# Tuning a minibinder against a Massilia host attachment protein

Target, the host attachment protein from Massilia: MREKRMQTTWVIAADSSRARIFELEQDTSHLLEIEDMVNPEGRQTEREIEANQQHDVEMFSKQLGHYIDKACVEHRFDALTVIAPPKFLGLIRENLSDQSRRAVQEEIPKDIAWFEGHQIEEYLKARPH

Starting binder: HMKKKELEKLIELLKKIIVMLFDIIEDIHRNGGDSGEAKEIIKILPAILDAVIARLKEVEAQQ

In silico complex, binder last:
Amino acid sequence: MREKRMQTTWVIAADSSRARIFELEQDTSHLLEIEDMVNPEGRQTEREIEANQQHDVEMFSKQLGHYIDKACVEHRFDALTVIAPPKFLGLIRENLSDQSRRAVQEEIPKDIAWFEGHQIEEYLKARPH
Amino acid sequence: HMKKKELEKLIELLKKIIVMLFDIIEDIHRNGGDSGEAKEIIKILPAILDAVIARLKEVEAQQ
């Protein structure tokens, strides 16, 4: 079956303090922001995450995983690209259902959720592929 | 033909530079540095890339 013509792809750019969820517009490759989650207690660098493995960061990754899992069951996306610093990327992966994990087409270990949406879009356009 | 190939090479070079710049900015940010000025610089290169892509499309439409 090659029925991927109208595939809905979500791009998730996240770190320990913020998760931004975009729908990738296939014709234009523009990112259309559909959700912006903020974790006020999660303002930590990648090094601080390793040193401070805090309840708030773990709970945020669970909140994000729950959101993604619910959207997966509701068929709101067919594929995921997940962009997050390496440590937080691992936390996201741990908190995804098997069904959601199978939808992940790409993991990009970058800390760019703090960029403007159009800058994330420009990064994705420029990266190899 | 010659012009098309030159534009294609420039596009690939600009893409590599943009990715490298994002890597540098990320590294500055990871180390607690202020990447705000570098972030201003990355506004320029994508605009140049878009302009070169637009020129390539014009050349292709003339073939």
């Amino acid at each position: 079956m090659r029925e991927k013509r109208m595939q809905t792809t979500w791009v998730i750019a996240a770190d320990s303090s913020r998760a931004r969820i975009f729908e990738l517009e296939q014709d234009t490759s523009h990112l259309l922001e559909i959700e912006d989650m903020v974790n006020p207690e999660g303002r930590q660098t990648e090094r601080e995450i390793e040193a401070n493995q805090q309840h708030d960061v773990e709970m945020f990754s669970k909140q994000l995983g729950h959101y993604i899992d619910k959207a997966c069951v509701e068929h709101r996306f067919d594929a995921l690209t997940v962009i997050a610093p390496p440590k937080f990327l691992g936390l996201i992966r741990e908190n995804l259902s098997d069904q959601s994990r199978r939808a992940v087409q790409e993991e990009i270990p970058k800390d760019i959720a703090w960029f403007e949406g159009h800058q994330i879009e420009e990064y994705l356009k420029a990266r190899p592929h | 033909h010659m012009k098309k190939k030159e534009l294609e090479k420039l596009i690939e070079l600009l893409k590599k530079i943009i990715v490298m710049l994002f890597d540098i900015i990320e590294d500055i940010h990871r180390n607690g540095g202020d990447s705000g000025e570098a972030k201003e610089i990355i506004k320029i290169l994508p605009a140049i890339l878009d302009a070169v892509i637009a020129r390539l499309k014009e050349v292709e439409a003339q073939q």

All structures and outcomes here come from computation, not from experiment.

## Mutant 1

Problem: How does the starting binder, the first incumbent, respond to F22Q in helix 1 and I42M in helix 2?

Solution: The mutant comes out far behind in the prediction, with no reliable placement. Binder Phe22 originally rests against target Phe115, Gln119 and Tyr123, while binder Ile42 only grazes that patch. Polar glutamine probably suits these aromatic rings poorly, though neither change is tested alone.

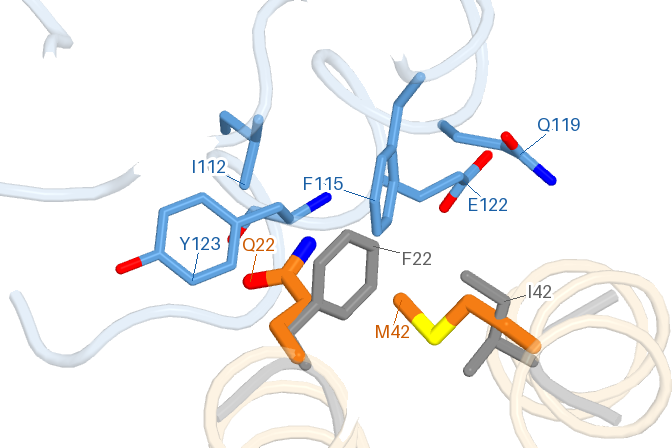
F22Q and I42M on the incumbent's pose, with old side chains gray, new ones orange, and target residues, including Phe115, Gln119 and Tyr123, blue. Dashes in these pictures mark polar contacts in a single prediction; only those that persist from model to model count as bonds in the text.

## Mutant 2

Problem: What do H29V in helix 1 and K39E in helix 2 do?

Solution: They are expected to hurt badly. Both original residues lean on target Trp114, and the mutant finds no convincing pose. Valine may cover the ring less well, or the charge reversal may be unfavorable.

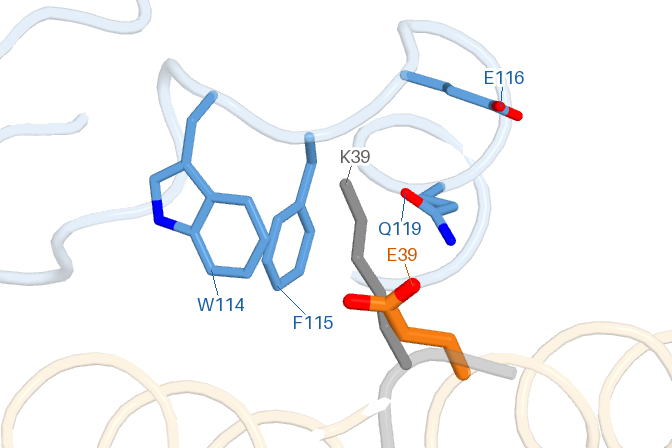
K39E near target Trp114, Phe115 and Glu116.

## Mutant 3

Problem: How do I18M and V19I fare in helix 1?

Solution: The prediction puts them behind. Both positions keep their contacts, and binder Ile19 also reaches target Tyr123, but binder Asp50 loses its salt bridge to target Lys125. The reshaped side chains may disturb how the helices sit.

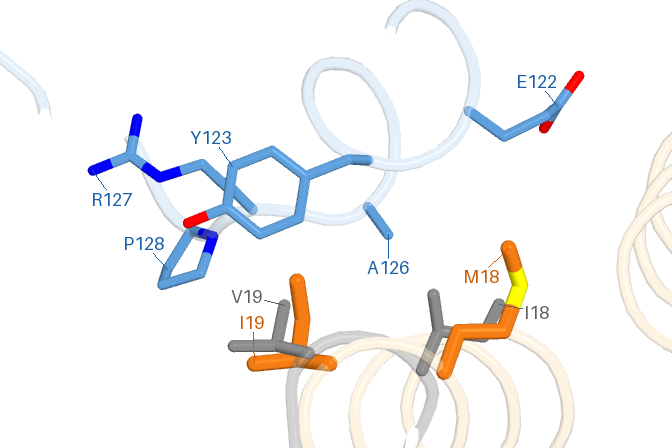
V19I and I18M beside target Tyr123, Ala126 and Arg127.

## Mutant 4

Problem: What follows from L10E in helix 1?

Solution: It comes out far ahead in the prediction and becomes the incumbent. Neither side chain has a stable target contact, yet the binder shifts. Its Phe22 gains target Ile112, and its Leu49 gains target Phe115 and Gln119. Binder Lys39, Pro46 and Asp50 release target Trp114, Glu122 and Lys125, respectively. The benefit appears indirect, perhaps through better nonpolar packing.

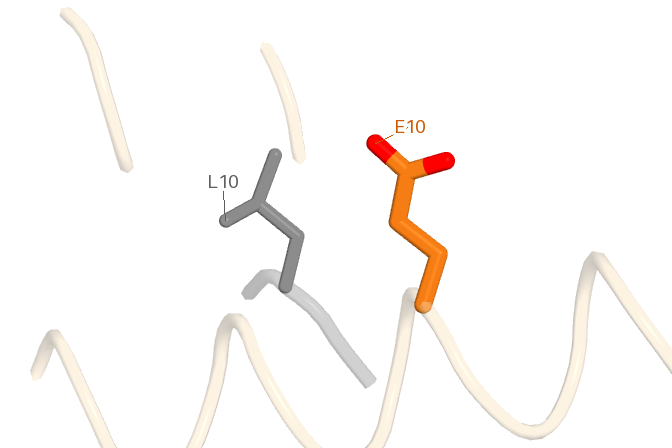
L10E with the old binder laid onto the new pose and no target residue close enough to draw.

## Mutant 5

Problem: What happens with K15E and E26Q in helix 1?

Solution: This pair is expected to hurt greatly. In the incumbent, binder Lys15 touches target Ala126, while binder Glu26 pairs with target Lys110 and hydrogen-bonds to the target's Asp111 backbone. The mutant docks differently, its Glu15 taking target Lys110 and its Gln26 meeting target Arg43. Relocating the negative charge may drive this rearrangement.

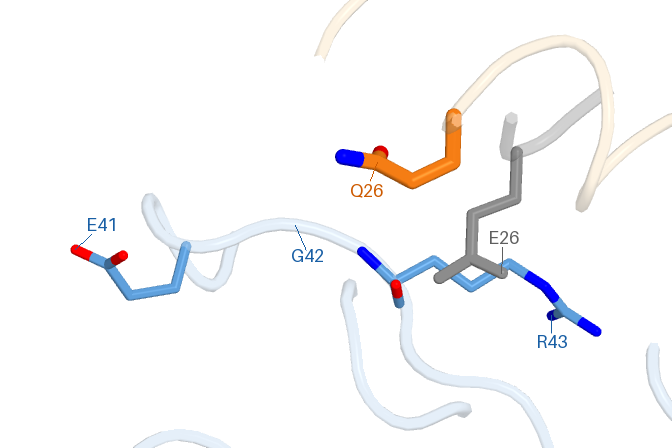
E26Q near target Glu41, Gly42 and Arg43, with the old binder laid onto the new pose.

## Mutant 6

Problem: Does P46N in helix 2 help or hurt?

Solution: It falls far behind in the prediction, lacking a dependable pose. Binder Pro46 only brushes target Gln119, so contacts do not explain this. Proline may instead shape the helix.

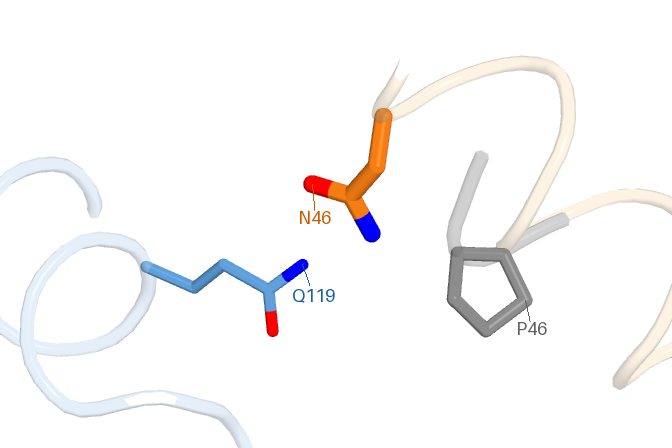
P46N on the incumbent's pose, near target Gln119.

## Mutant 7

Problem: How does helix 2 take I53R with K57L?

Solution: The changes are expected to hurt severely. Binder Ile53 lies against target Gln119 and Glu122, and binder Lys57 forms a salt bridge with the latter. The new arginine takes over that bridge but leaves target Gln119, the new leucine makes no lasting contact, and binder Leu49 loses target Phe115. The replacement bridge apparently cannot offset the lost packing.

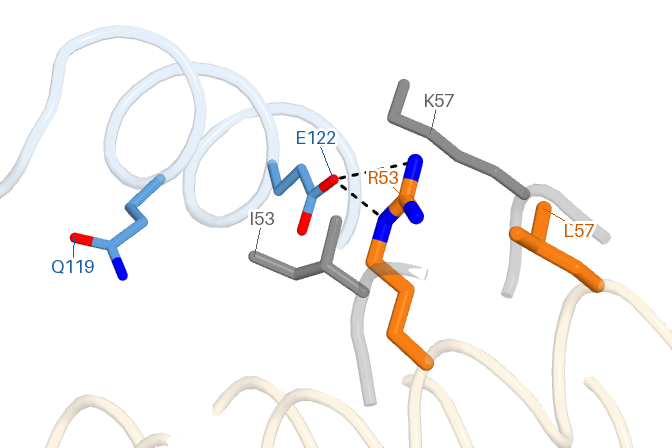
I53R and K57L beside target Gln119 and Glu122.

## Mutant 8

Problem: What does D50E in helix 2 do?

Solution: The prediction is about level, and the incumbent stays. Either acid hydrogen-bonds to target His118 and Gln119. The longer glutamate also presses against that histidine, without evident benefit.

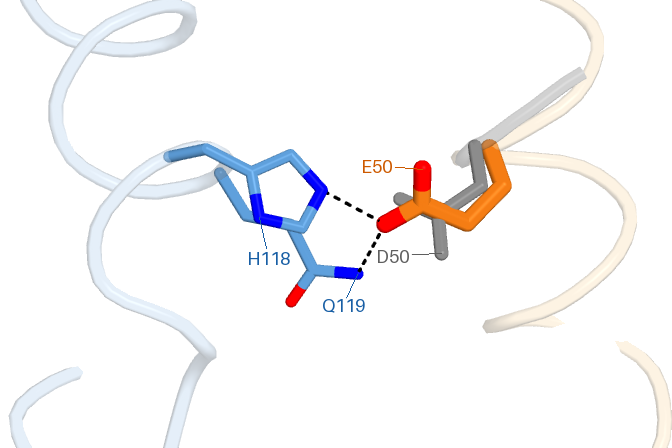
D50E with target His118 and Gln119.

## Mutant 9

Problem: How do F22V in helix 1 and D34K in the loop fare?

Solution: They come out ahead in the prediction, and both join L10E in the incumbent. Binder Val22 keeps target Phe115 and Tyr123 but gives up Ile112 and Gln119. Binder Lys34 just reaches target Glu46, whereas aspartate had no stable contact. Binder Glu26 gains target Ile112 but loses its salt bridge to target Lys110, and binder Leu49 leaves target Phe115. A smaller nonpolar residue or a more complementary loop charge could be responsible.

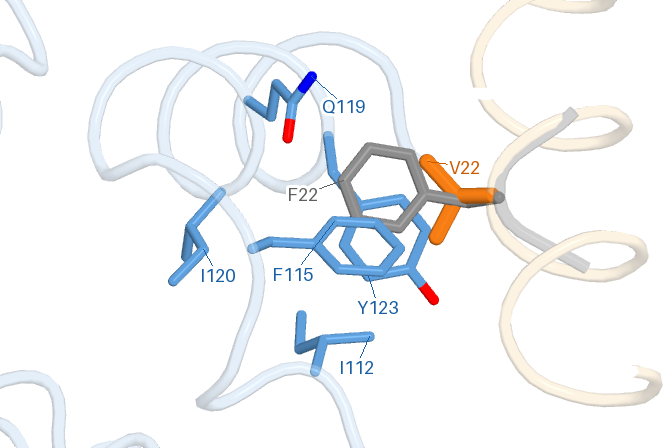
F22V among target Ile112, Phe115, Gln119 and Tyr123.

## Mutant 10

Problem: What is the effect of L56K in helix 2?

Solution: It is expected to hurt greatly, and no trustworthy pose emerges. Binder Leu56 hardly reaches target Glu122, so contacts explain little. Leucine might support the binder's own fold in this sequence.

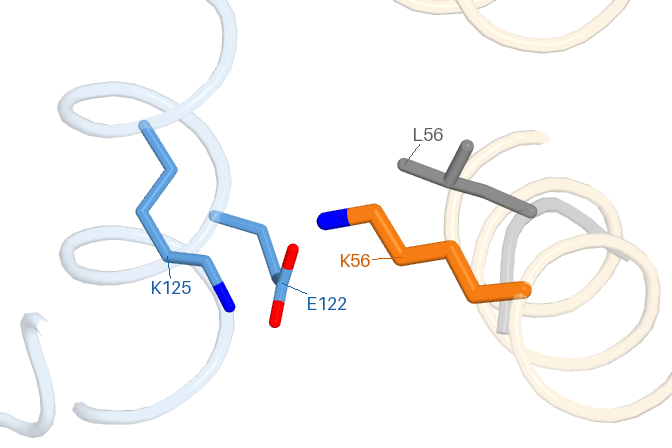
L56K on the incumbent's pose, near target Glu122 and Lys125.

## Mutant 11

Problem: What if K3S, near the binder's N-terminus, accompanies L56K?

Solution: Again the prediction is far behind, without a reliable placement. Binder Lys3 has no persistent target contact, and serine there does not offset L56K.

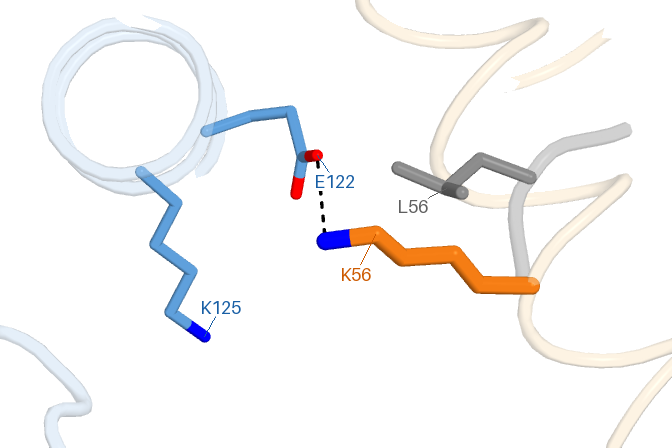
L56K beside target Glu122 and Lys125.

## Mutant 12

Problem: Where does R30I in helix 1 leave the binder?

Solution: It roughly ties in the prediction and is not kept. Arginine skims target Pro85, Pro86, Pro109 and Asp111, whereas isoleucine settles against only the last. Binder Val19 gains target Tyr123 and binder Glu26 regains its bridge to target Lys110, with no clear net advantage.

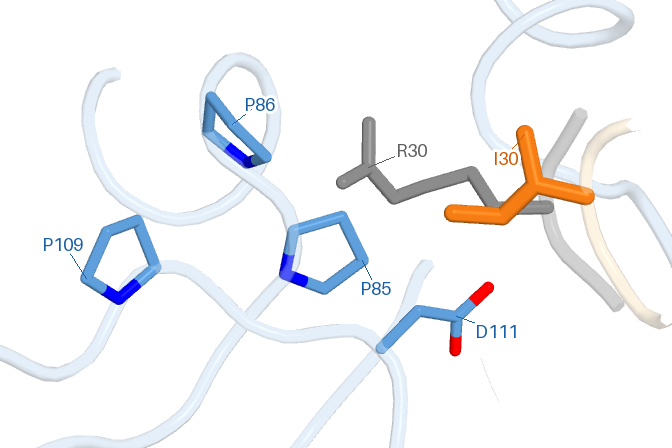
R30I near target Pro85, Pro86, Pro109 and Asp111.

## Mutant 13

Problem: What results from pairing I25M in helix 1 with L56K?

Solution: Little difference is expected, so the incumbent remains. Methionine covers target Trp114 and Phe115 as isoleucine does. Binder Lys56 now forms a salt bridge with target Glu122, while binder Val19 loses target Arg127. Compared with mutant 10, I25M appears to compensate for L56K, though the contacts do not show how.

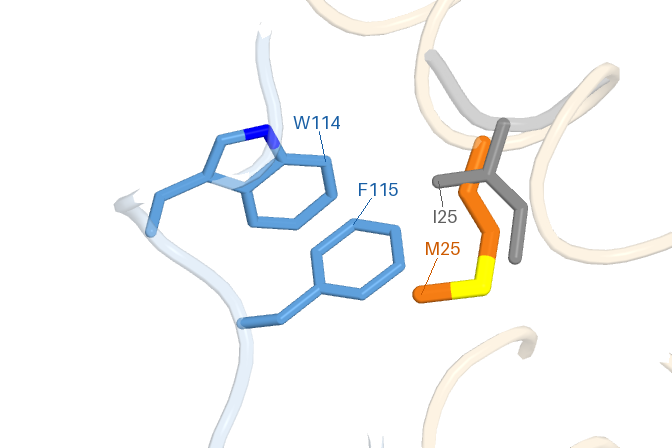
I25M against target Trp114 and Phe115.

## Mutant 14

Problem: How do K39Q and K57L in helix 2 compare with the incumbent?

Solution: They come out about even in the prediction and are not adopted. Binder position 39 holds no stable target contact either way. Binder Leu57 only grazes target Glu122, so lysine's salt bridge goes at little apparent cost.

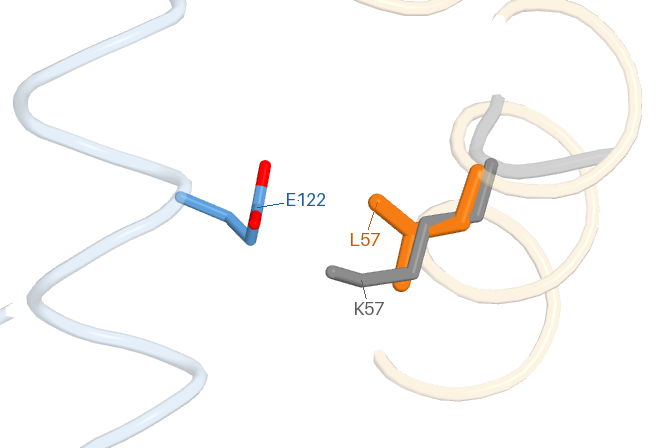
K57L near target Glu122.

## Mutant 15

Problem: What does K57L do alone?

Solution: It is expected neither to help nor to hurt, and the incumbent stands. The bridge to target Glu122 disappears, but so does a positive charge close to target Lys125. Attraction and repulsion may roughly cancel. This points toward I53R as the trouble in mutant 7, although the incumbent differs there.

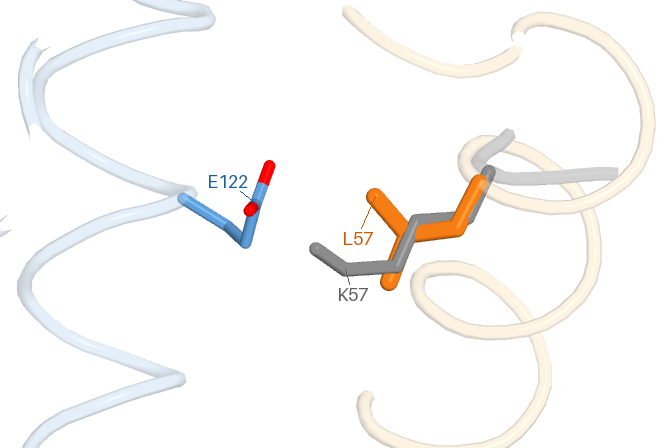
K57L beside target Glu122.

## Mutant 16

Problem: What happens when L56K and K57L swap neighboring side chains?

Solution: The mutant lands far behind in the prediction. Binder Leu56 and Lys57 both lie near target Glu122, and exchanging them leaves no credible pose. Since K57L alone is neutral, L56K is the likely cause.

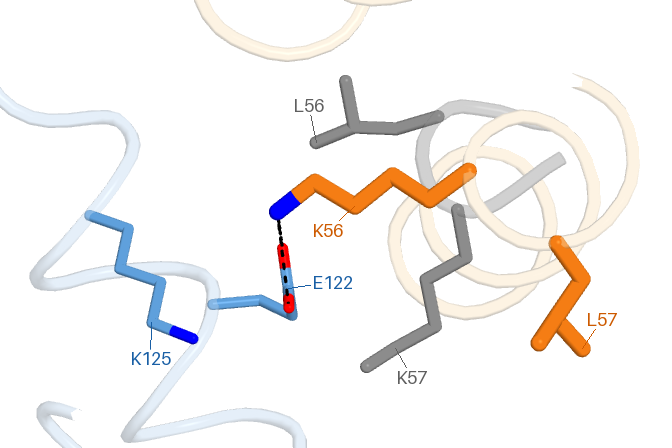
L56K and K57L with target Glu122 and Lys125.

## Mutant 17

Problem: How do I18T in helix 1 and L56N in helix 2 fare?

Solution: Together they are expected to hurt. Binder Thr18 still meets target Ala126, while binder Asn56 loses leucine's faint contact with target Glu122. Binder Lys57 no longer sits near target Lys125. Both changes remove nonpolar surface, which may loosen packing at the interface or within the binder.

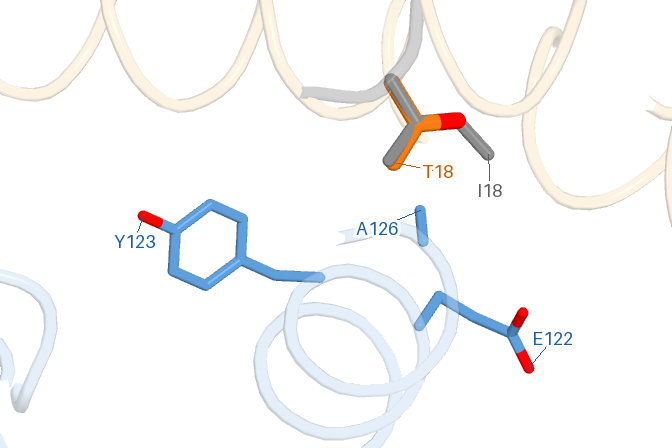
I18T near target Glu122, Tyr123 and Ala126.

## Mutant 18

Problem: What comes of K15E with V22Y in helix 1?

Solution: The prediction puts this mutant far behind, with no settled pose. In the incumbent, binder Lys15 touches target Ala126, and binder Val22 sits against target Phe115 and Tyr123. Phenylalanine fits there in earlier designs, so tyrosine's hydroxyl is more suspect than its ring. K15E, shared with mutant 5, could equally be responsible.

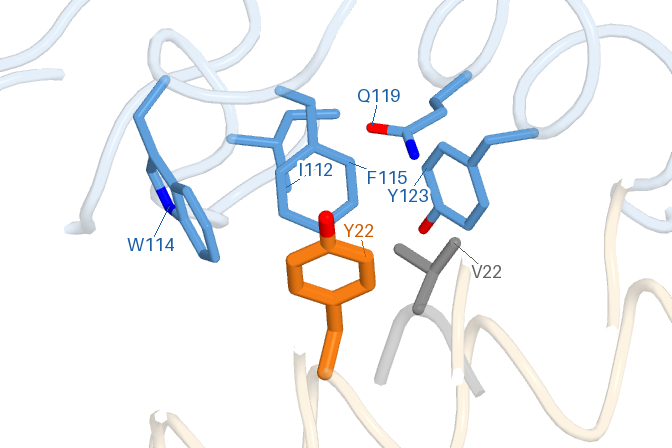
V22Y on the incumbent's pose, among target Ile112, Phe115, Gln119 and Tyr123.

## What the target wants

The best design is mutant 9, which carries L10E, F22V and D34K and comes out far ahead of the start in the prediction.

Final binder: HMKKKELEKEIELLKKIIVMLVDIIEDIHRNGGKSGEAKEIIKILPAILDAVIARLKEVEAQQ

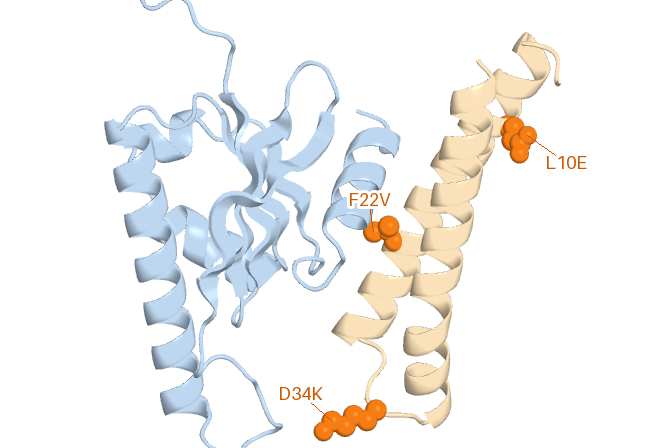
The final complex, with the target pale blue, the binder pale orange and changed side chains as orange spheres.

On helix 1, the predictions favor a largely nonpolar face. Binder Ile18 and Val19 join Lys15 over target Ala126, binder Val22 meets target Phe115 and Tyr123, and binder Ile25 and His29 cover target Trp114. Alongside, acids at binder positions 23 and 26 engage target Lys110 and the backbone of target Asp111.

On helix 2, they favor nonpolar Ile42, Leu49 and Ile53 against target Trp114, Gln119 and Glu122, with either acid at binder position 50 hydrogen-bonding to target His118 and Gln119. The salt bridge from binder Lys57 appears dispensable. Binder Glu10, Pro46 and usually Leu56 are favored despite little or no target contact.

The predictions argue against polar groups at binder positions 18 and 22, arginine at 53, and moving the acid from 26 to 15, though each of these cautions rests on paired changes.